An antibody Fv modelled against bacterial thioredoxin

An exposed glutamate, set in a short helix of the small redox protein thioredoxin, lies where the heavy and light chains of the starting antibody meet the target.

Target sequence: MSDAIVHTSDASFEQDVLTADGPVLVDFWAAWCGPCKMIAPVLDELAQEYEGKIKICKMDVDANKETPAKFNIRGIPTLIIFKNGSAEGTKVGALSKAQLKEFIDANV

Starting Fv: VH: QVQLVQSGAEVKKPGASVKVSCKASGYTRNIKVIHWVRQAPGQGLEWMGNIYRDGVVINYAEKFKNRVTMTRDTSISTAYMELSRLRSDDTAVYYCARLGGKNALDYWGQGTLVTVSS VL: DIVMTQSPLSLPVTPGEPASISCRSSQNLVDRNGNNRLEWYLQKPGQSPQLLIYKASNRASGVPDRFSGSGSGTDFTLKISRVEAEDVGVYYCFQNFQGSRTFGQGTKVEIK

In silico complex, binder last:
Amino acid sequence: MSDAIVHTSDASFEQDVLTADGPVLVDFWAAWCGPCKMIAPVLDELAQEYEGKIKICKMDVDANKETPAKFNIRGIPTLIIFKNGSAEGTKVGALSKAQLKEFIDANV
Amino acid sequence: QVQLVQSGAEVKKPGASVKVSCKASGYTRNIKVIHWVRQAPGQGLEWMGNIYRDGVVINYAEKFKNRVTMTRDTSISTAYMELSRLRSDDTAVYYCARLGGKNALDYWGQGTLVTVSS
Amino acid sequence: DIVMTQSPLSLPVTPGEPASISCRSSQNLVDRNGNNRLEWYLQKPGQSPQLLIYKASNRASGVPDRFSGSGSGTDFTLKISRVEAEDVGVYYCFQNFQGSRTFGQGTKVEIK
Repeated sequence: MSDAIVHTSDASFEQDVLTADGPVLVDFWAAWCGPCKMIAPVLDELAQEYEGKIKICKMDVDANKETPAKFNIRGIPTLIIFKNGSAEGTKVGALSKAQLKEFIDANV
Repeated sequence: QVQLVQSGAEVKKPGASVKVSCKASGYTRNIKVIHWVRQAPGQGLEWMGNIYRDGVVINYAEKFKNRVTMTRDTSISTAYMELSRLRSDDTAVYYCARLGGKNALDYWGQGTLVTVSS
Repeated sequence: DIVMTQSPLSLPVTPGEPASISCRSSQNLVDRNGNNRLEWYLQKPGQSPQLLIYKASNRASGVPDRFSGSGSGTDFTLKISRVEAEDVGVYYCFQNFQGSRTFGQGTKVEIK
């Protein structure tokens, strides 16, 4: 299973993200989003590299309307890091691997 | 280690609102969620809702969703539950409880008696 | 909402004897991490509720080992191997799955 990345939904977000034991990075994306596709393989790499340090989840904003609205997702990709039931950091737009690592490191 | 101290008892008339506070002290970083639970005299526990630490995710029980508002002020480690349009069957003890690191309600406030009478 | 049904609702006991309380949920309580999101609480007379069991079978800190929880999915049991006088009160099961939470009706345990 690819296995390291969790595909979360409105129905499972509490369990996947908010009550998780450690920090969680959530990627809000859609299939039509070119920049989202550009960072997808980078997130797959980082999920392996940061195993045990941060959990990576993805939420399809077309299939899930409630959670993106609650967090005021205005553009995609949007990356949010959650810790202890709270959003702790946000980045909007495609980021390089180096930028993503910097974002993760600043928030774990 | 964690203490939840609630505001004092209140007497209200029908149609009024009440706002109960729940202040956390001690090791508060592990408080992911504050839950609100009430108990009418001689009755069982009734879950009212919960609020996550950043105040963005809130779940309300269907029975209360049109009359209850839950908020948090993290700067003073305090959660609030406000119940509006009170009626006599809202007379109850109101509890706050935290969801901690084991994802269970391991610490409870002392309870706040709210009496609604004409 | 997930309906939680306790049985019995009243349980008179003789000290030193075992007691058993059943709790059934209208939906499966196993979460995406494989945990049963079922908790047991005791409310002693005049006190706030206190956690006894979390994730169906784990005793909370300070809870005597005469208390044990079991079950999975929709059917759960709390057992007290030897009831003591301080065990009187109302026992509640609670589903802490996600979204809207619910308590069972409560089981009043009292000395007969």

Numbering is sequential along each chain. Antibody residues are marked heavy or light, and all others belong to thioredoxin. The glutamate is Glu14, flanked by Gln15 and Asp16, with Leu18, Phe71 and a strand around Ser86 nearby. Every structure and outcome here is a computational estimate, and none has been measured. Each candidate is compared with the parent sequence, the best design up to that point.

1. Heavy Arg29 to Glu with heavy Asn30 to Asp leaves predicted binding essentially unchanged. Heavy Arg29 only grazes Asn84, and in the candidate heavy Asp30 does so instead. These positions seem too peripheral for their charge to matter, and the parent sequence stays.

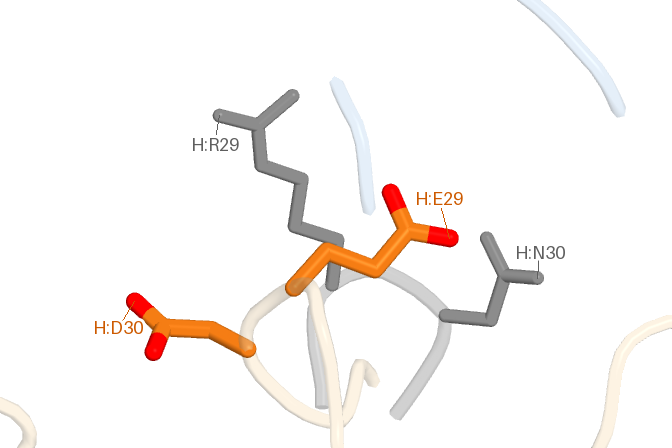
Heavy Arg29 to Glu and Asn30 to Asp, with old side chains gray and new ones orange; target residues, blue in close-ups, are too distant to appear. Each close-up shows one of several predicted models, with close polar atoms joined by dashes; the text counts only contacts that most of the models share.

2. With heavy Asn103 to Asp and light Arg32 to Ser, the modelled interface deteriorates sharply. No reliable pose emerges. In the parent sequence, heavy Asn103 hydrogen-bonds to the Thr19 backbone, while light Arg32 forms a salt bridge with Asp16 and bonds to the His7 backbone. Serine lacks that reach and charge, and aspartate lacks the amide donor, so either could be responsible.

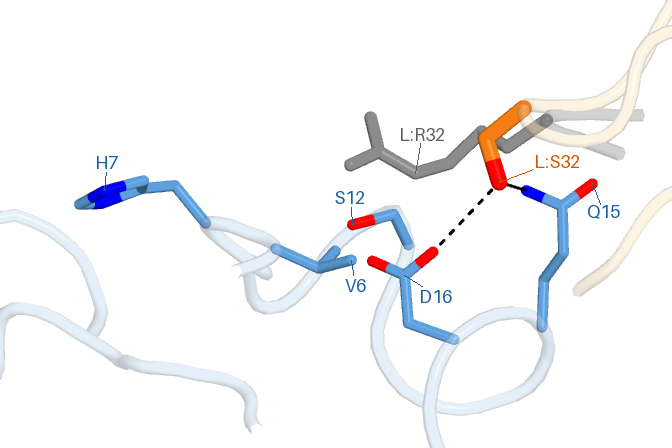
Light Arg32 to Ser, with target His7, Ser12, Gln15 and Asp16.

3. Light Asp31 to Ser with light Gln98 to Ile greatly reduces predicted binding. The candidate cannot be placed with confidence. Light Asp31 rests against Gln15, and light Gln98 hydrogen-bonds to Gln15 and the Ala11 backbone. Isoleucine cannot make those side-chain bonds and probably suits this polar surface poorly.

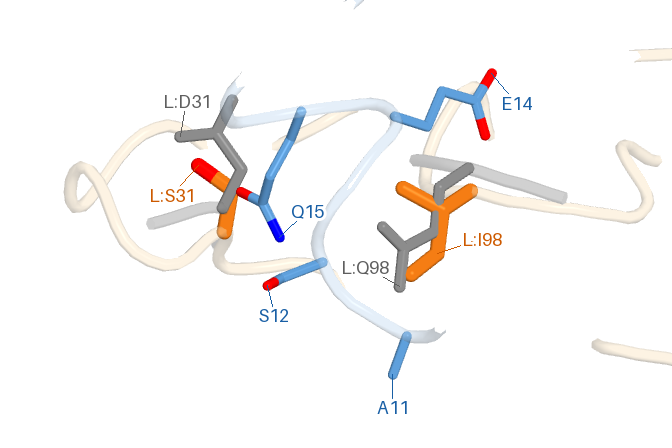
Light Gln98 to Ile and Asp31 to Ser, with target Ala11, Ser12, Glu14 and Gln15.

4. For light Asp31 to Ser with light Arg32 to Lys, the modelled interaction gets weaker. Lysine keeps the Asp16 salt bridge and the His7 bond and adds one to Ser12, but the backbone bond to Gln15 disappears. Light Ser31 hardly reaches Gln15. Preserving the charge appears insufficient when the hold on Gln15 loosens.

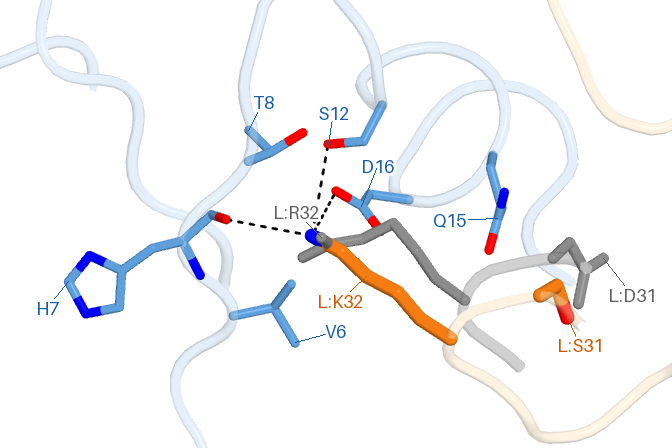
Light Arg32 to Lys and Asp31 to Ser, with target His7, Ser12, Gln15 and Asp16.

5. Heavy Tyr52 to His with light Arg101 to His is computed to be unfavorable. Both original side chains engage Glu14, the tyrosine by a hydrogen bond and the arginine by a salt bridge. The shorter, mostly neutral histidines make neither, and heavy Arg53 loses its salt bridge with Glu88. New packing on Glu14 and Thr19 apparently does not compensate.

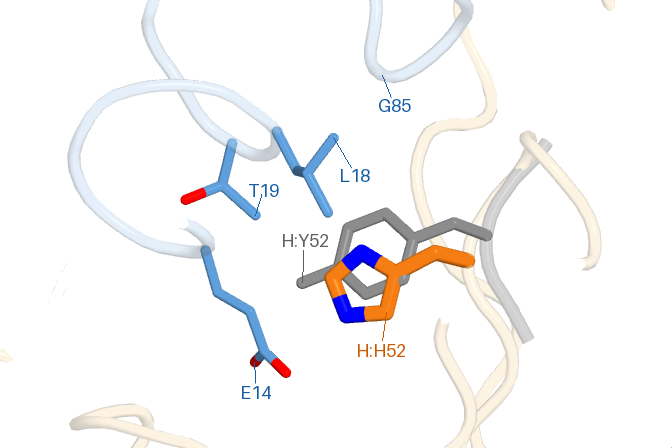
Heavy Tyr52 to His, with target Glu14, Leu18, Thr19 and Gly85.

6. After heavy Arg53 to Lys and light Arg32 to Phe, predicted binding is heavily reduced. No dependable pose is found. Heavy Arg53 bonds to the backbones of Lys83 and Asn84 while pairing with Glu88, which lysine's single amine may struggle to copy. Phenylalanine, for its part, cannot pair with Asp16.

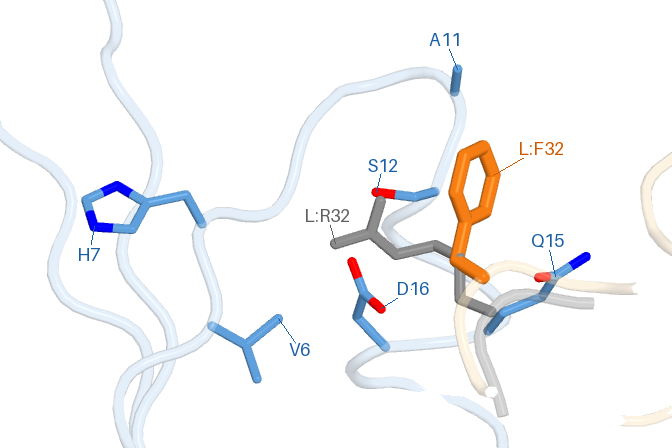
Light Arg32 to Phe, with target Val6, His7, Gln15 and Asp16.

7. Heavy Leu99 to Thr with light Gln98 to Asn makes the modelled interaction much weaker. The pose is uncertain. Heavy Leu99 only brushes Thr19, whereas light Gln98 is closely engaged with Ala11, Glu14 and Gln15. A shorter amide may fall short of its partners, though the leucine could also support its own loop.

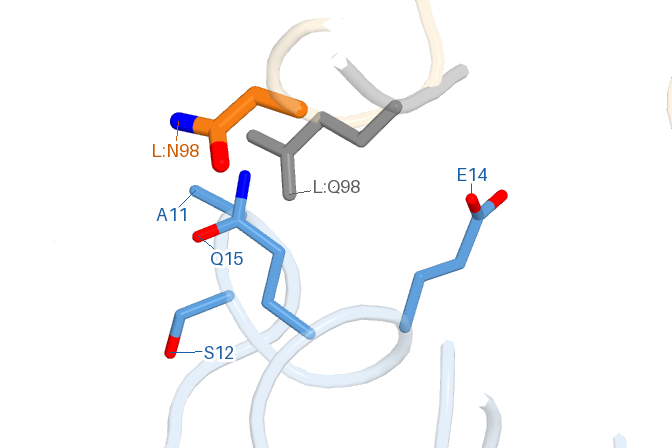
Light Gln98 to Asn, laid onto the parent's pose, with target Ala11, Glu14 and Gln15.

8. With heavy Asn30 to Thr and light Asp31 to Tyr, the modelled interface improves greatly. Where aspartate only leaned on Gln15, tyrosine packs against Gln15 and Asp16, bonding to both backbones and to the Asp16 side chain. It also removes a negative charge near Asp16. Light Arg32 gives up some contacts and gains Val6. Heavy position 30 has no steady contact before or after, so tyrosine is the likelier cause. Both changes enter the parent sequence.

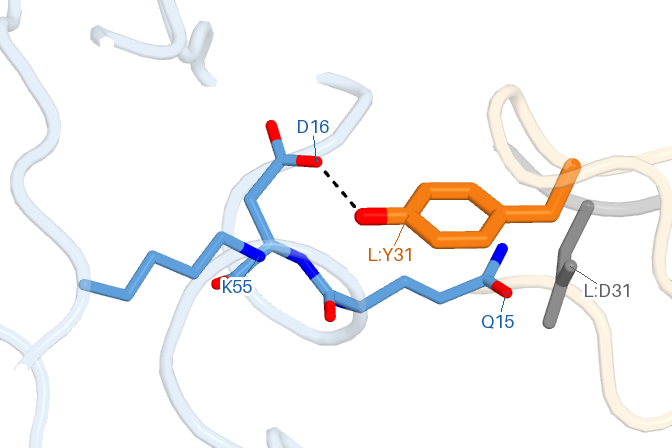
Light Asp31 to Tyr, with target Gln15, Asp16 and Lys55.

9. Heavy Arg29 to Ser with heavy Ile31 to Tyr leaves predicted binding about the same. Serine makes no lasting contact, and tyrosine skims Asn84 as isoleucine did. A new backbone bond between heavy Asp54 and Gly85 brings no evident benefit, and neither change is kept.

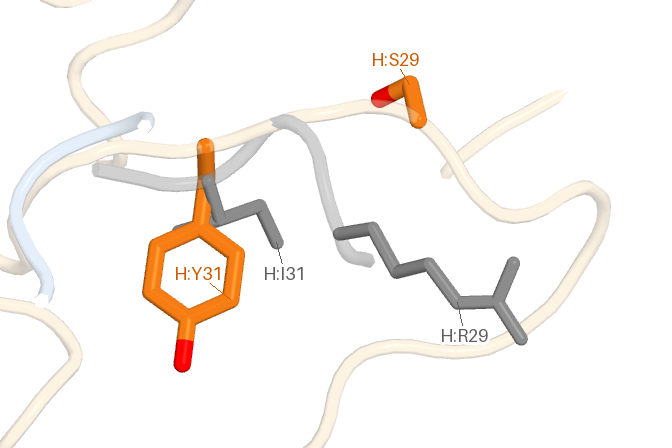
Heavy Arg29 to Ser and Ile31 to Tyr, with no target residue close enough to draw.

10. Heavy Thr30 to Asn with light Tyr31 to Asn is computed to be strongly unfavorable. Light Asn31 scarcely meets Gln15, and the tyrosine's bonds vanish. Farther away, heavy Lys32 loses its bonds to Thr19 and Ala20, and heavy Asn59 its bond to Glu14. The ring may therefore steady the whole pose, which a small polar group seemingly cannot do.

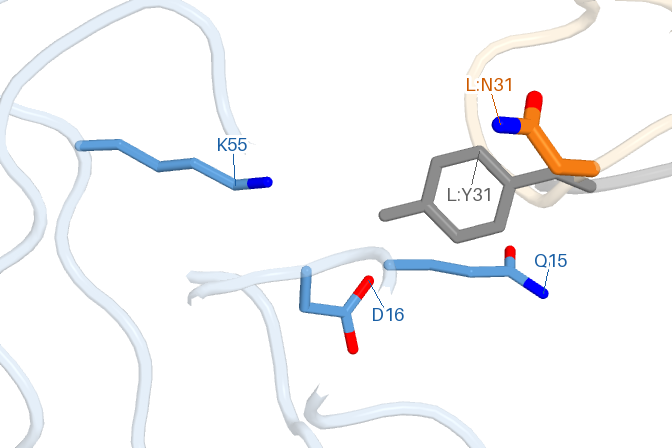
Light Tyr31 to Asn, with target Gln15, Asp16 and Lys55.

11. For heavy Arg53 to Asp with light Tyr31 to Lys, predicted binding falls steeply. The model offers no trustworthy pose. Aspartate would put a negative charge where arginine pairs with Glu88, and it cannot donate side-chain bonds to the backbone there. Lysine might complement Asp16 but lacks the tyrosine's flat packing surface. The two effects cannot be separated.

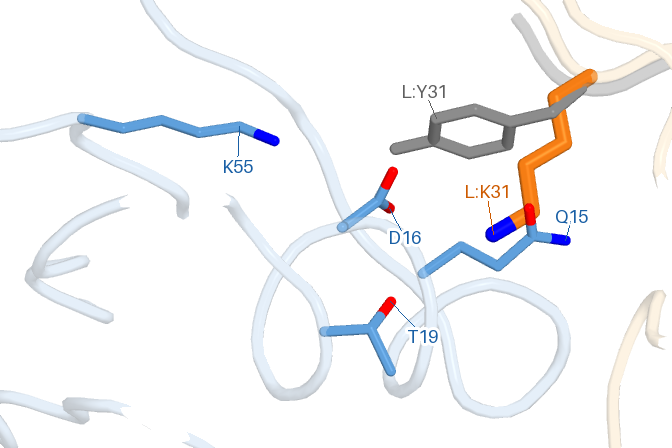
Light Tyr31 to Lys, laid onto the parent's pose, with target Gln15, Asp16 and Lys55.

12. With heavy Val57 to Phe and light Arg37 to His, the modelled interaction gets stronger. Valine touches Leu18 and Phe71, while the larger ring also reaches Phe13, Glu14 and Lys70, and heavy Ile58 gains a backbone bond to Lys70. Light His37 gives up the arginine's hydrogen bond to Gln15. Better filling of a hydrophobic patch is the probable explanation, although neither change is tested alone. Both are carried forward.

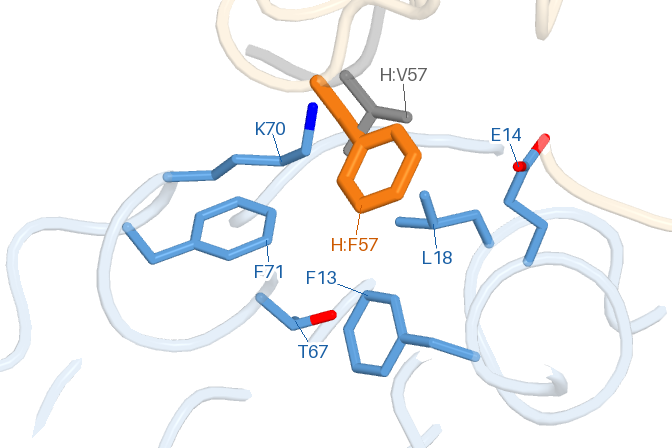
Heavy Val57 to Phe, with target Phe13, Glu14, Leu18, Lys70 and Phe71.

13. Heavy Tyr52 to Arg with light Gly99 to Asn makes the modelled interface deteriorate markedly. Arginine forms a salt bridge with Glu14 but no longer packs on it or on Thr19. Light Asn99 bonds to the Asp10 backbone, while the glycine's backbone bond to Glu14 is lost. Heavy Lys32 also releases Thr19 and Ala20. Close fit seems to matter more here than added charge pairing.

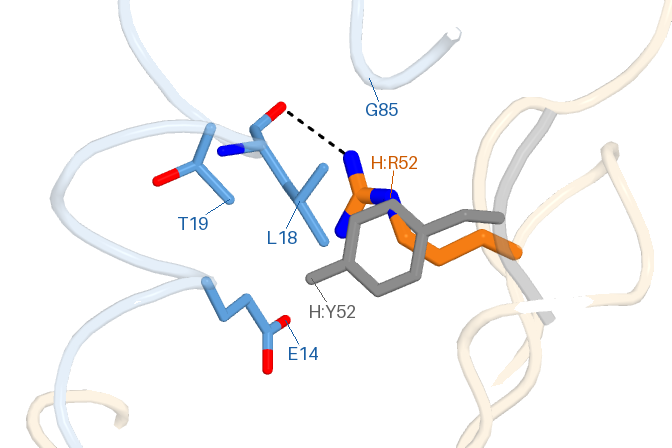
Heavy Tyr52 to Arg, with target Glu14, Leu18 and Thr19.

14. Heavy Lys32 to Asn with light Gly99 to Lys reduces predicted binding. Light Lys99 keeps the backbone bond to Glu14 and adds a salt bridge with Glu66. Heavy Asn32, however, trades the lysine's bonds to Thr19 and Ala20 for one to the Leu18 backbone, and heavy Arg53 loses contacts from Asn84 to Ser86. Those losses presumably outweigh the gain.

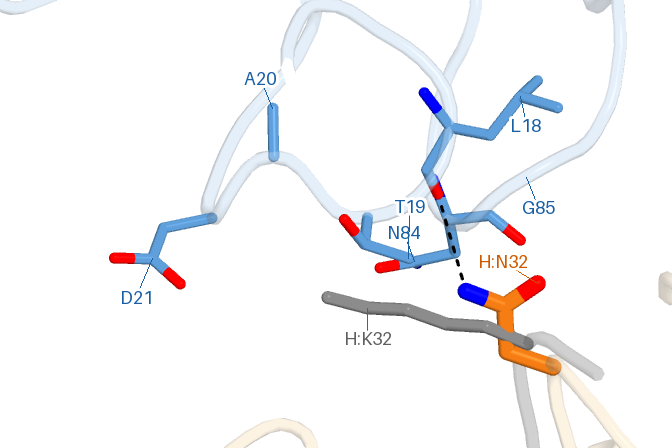
Heavy Lys32 to Asn, with target Leu18, Thr19, Ala20 and Asn84.

15. With heavy Tyr52 to Asp and light Arg101 to Lys, the modelled interaction gets far weaker. Lysine preserves the Glu14 salt bridge, but aspartate only grazes Leu18 and Gly85. Heavy Phe57 slips off Glu14, and heavy Ile58 loses its bond to Lys70. Replacing the ring with a small acid near Glu14 is the more plausible cause.

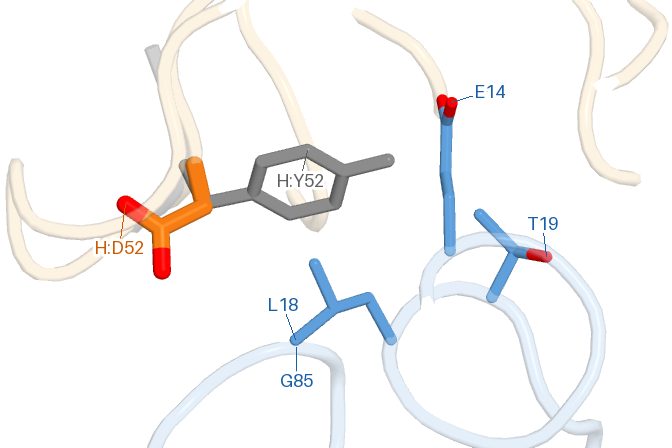
Heavy Tyr52 to Asp, with target Glu14, Leu18, Thr19 and Gly85.

The best design overall is candidate 12, carrying heavy Thr30, heavy Phe57, light Tyr31 and light His37. Its predicted binding is greatly improved over the start, and its interface is modelled with confidence.

Final Fv: VH: QVQLVQSGAEVKKPGASVKVSCKASGYTRTIKVIHWVRQAPGQGLEWMGNIYRDGVFINYAEKFKNRVTMTRDTSISTAYMELSRLRSDDTAVYYCARLGGKNALDYWGQGTLVTVSS VL: DIVMTQSPLSLPVTPGEPASISCRSSQNLVYRNGNNHLEWYLQKPGQSPQLLIYKASNRASGVPDRFSGSGSGTDFTLKISRVEAEDVGVYYCFQNFQGSRTFGQGTKVEIK

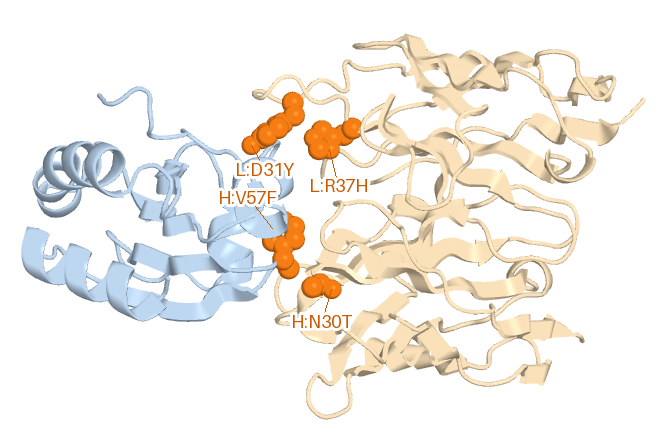
The final complex, with thioredoxin pale blue, the Fv pale orange and side chains that differ from the start as orange spheres.

The predictions favor a binder that surrounds Glu14 with polar partners and sets aromatic rings beside it. Heavy Tyr52, heavy Asn59, light Gln98 and the backbone of light Gly99 supply hydrogen bonds to Glu14, and light Arg101 supplies the positive charge. Tyrosine at light 31 suits Gln15 and Asp16, and phenylalanine at heavy 57 suits the patch of Phe13, Leu18 and Phe71. Long basic side chains hold the edges: light Arg32 at Asp16, heavy Lys32 at the Thr19 and Ala20 backbones, and heavy Arg53 from Lys83 to Glu88.

Because the changes come in pairs, individual preferences remain inferences. The models argue against replacing heavy Tyr52 or light Tyr31, shortening light Gln98 or making it nonpolar, disturbing the basic anchors, or gaining a salt bridge at the expense of existing packing and backbone bonds. Heavy positions 29 to 31 appear tolerant and offer little predicted gain.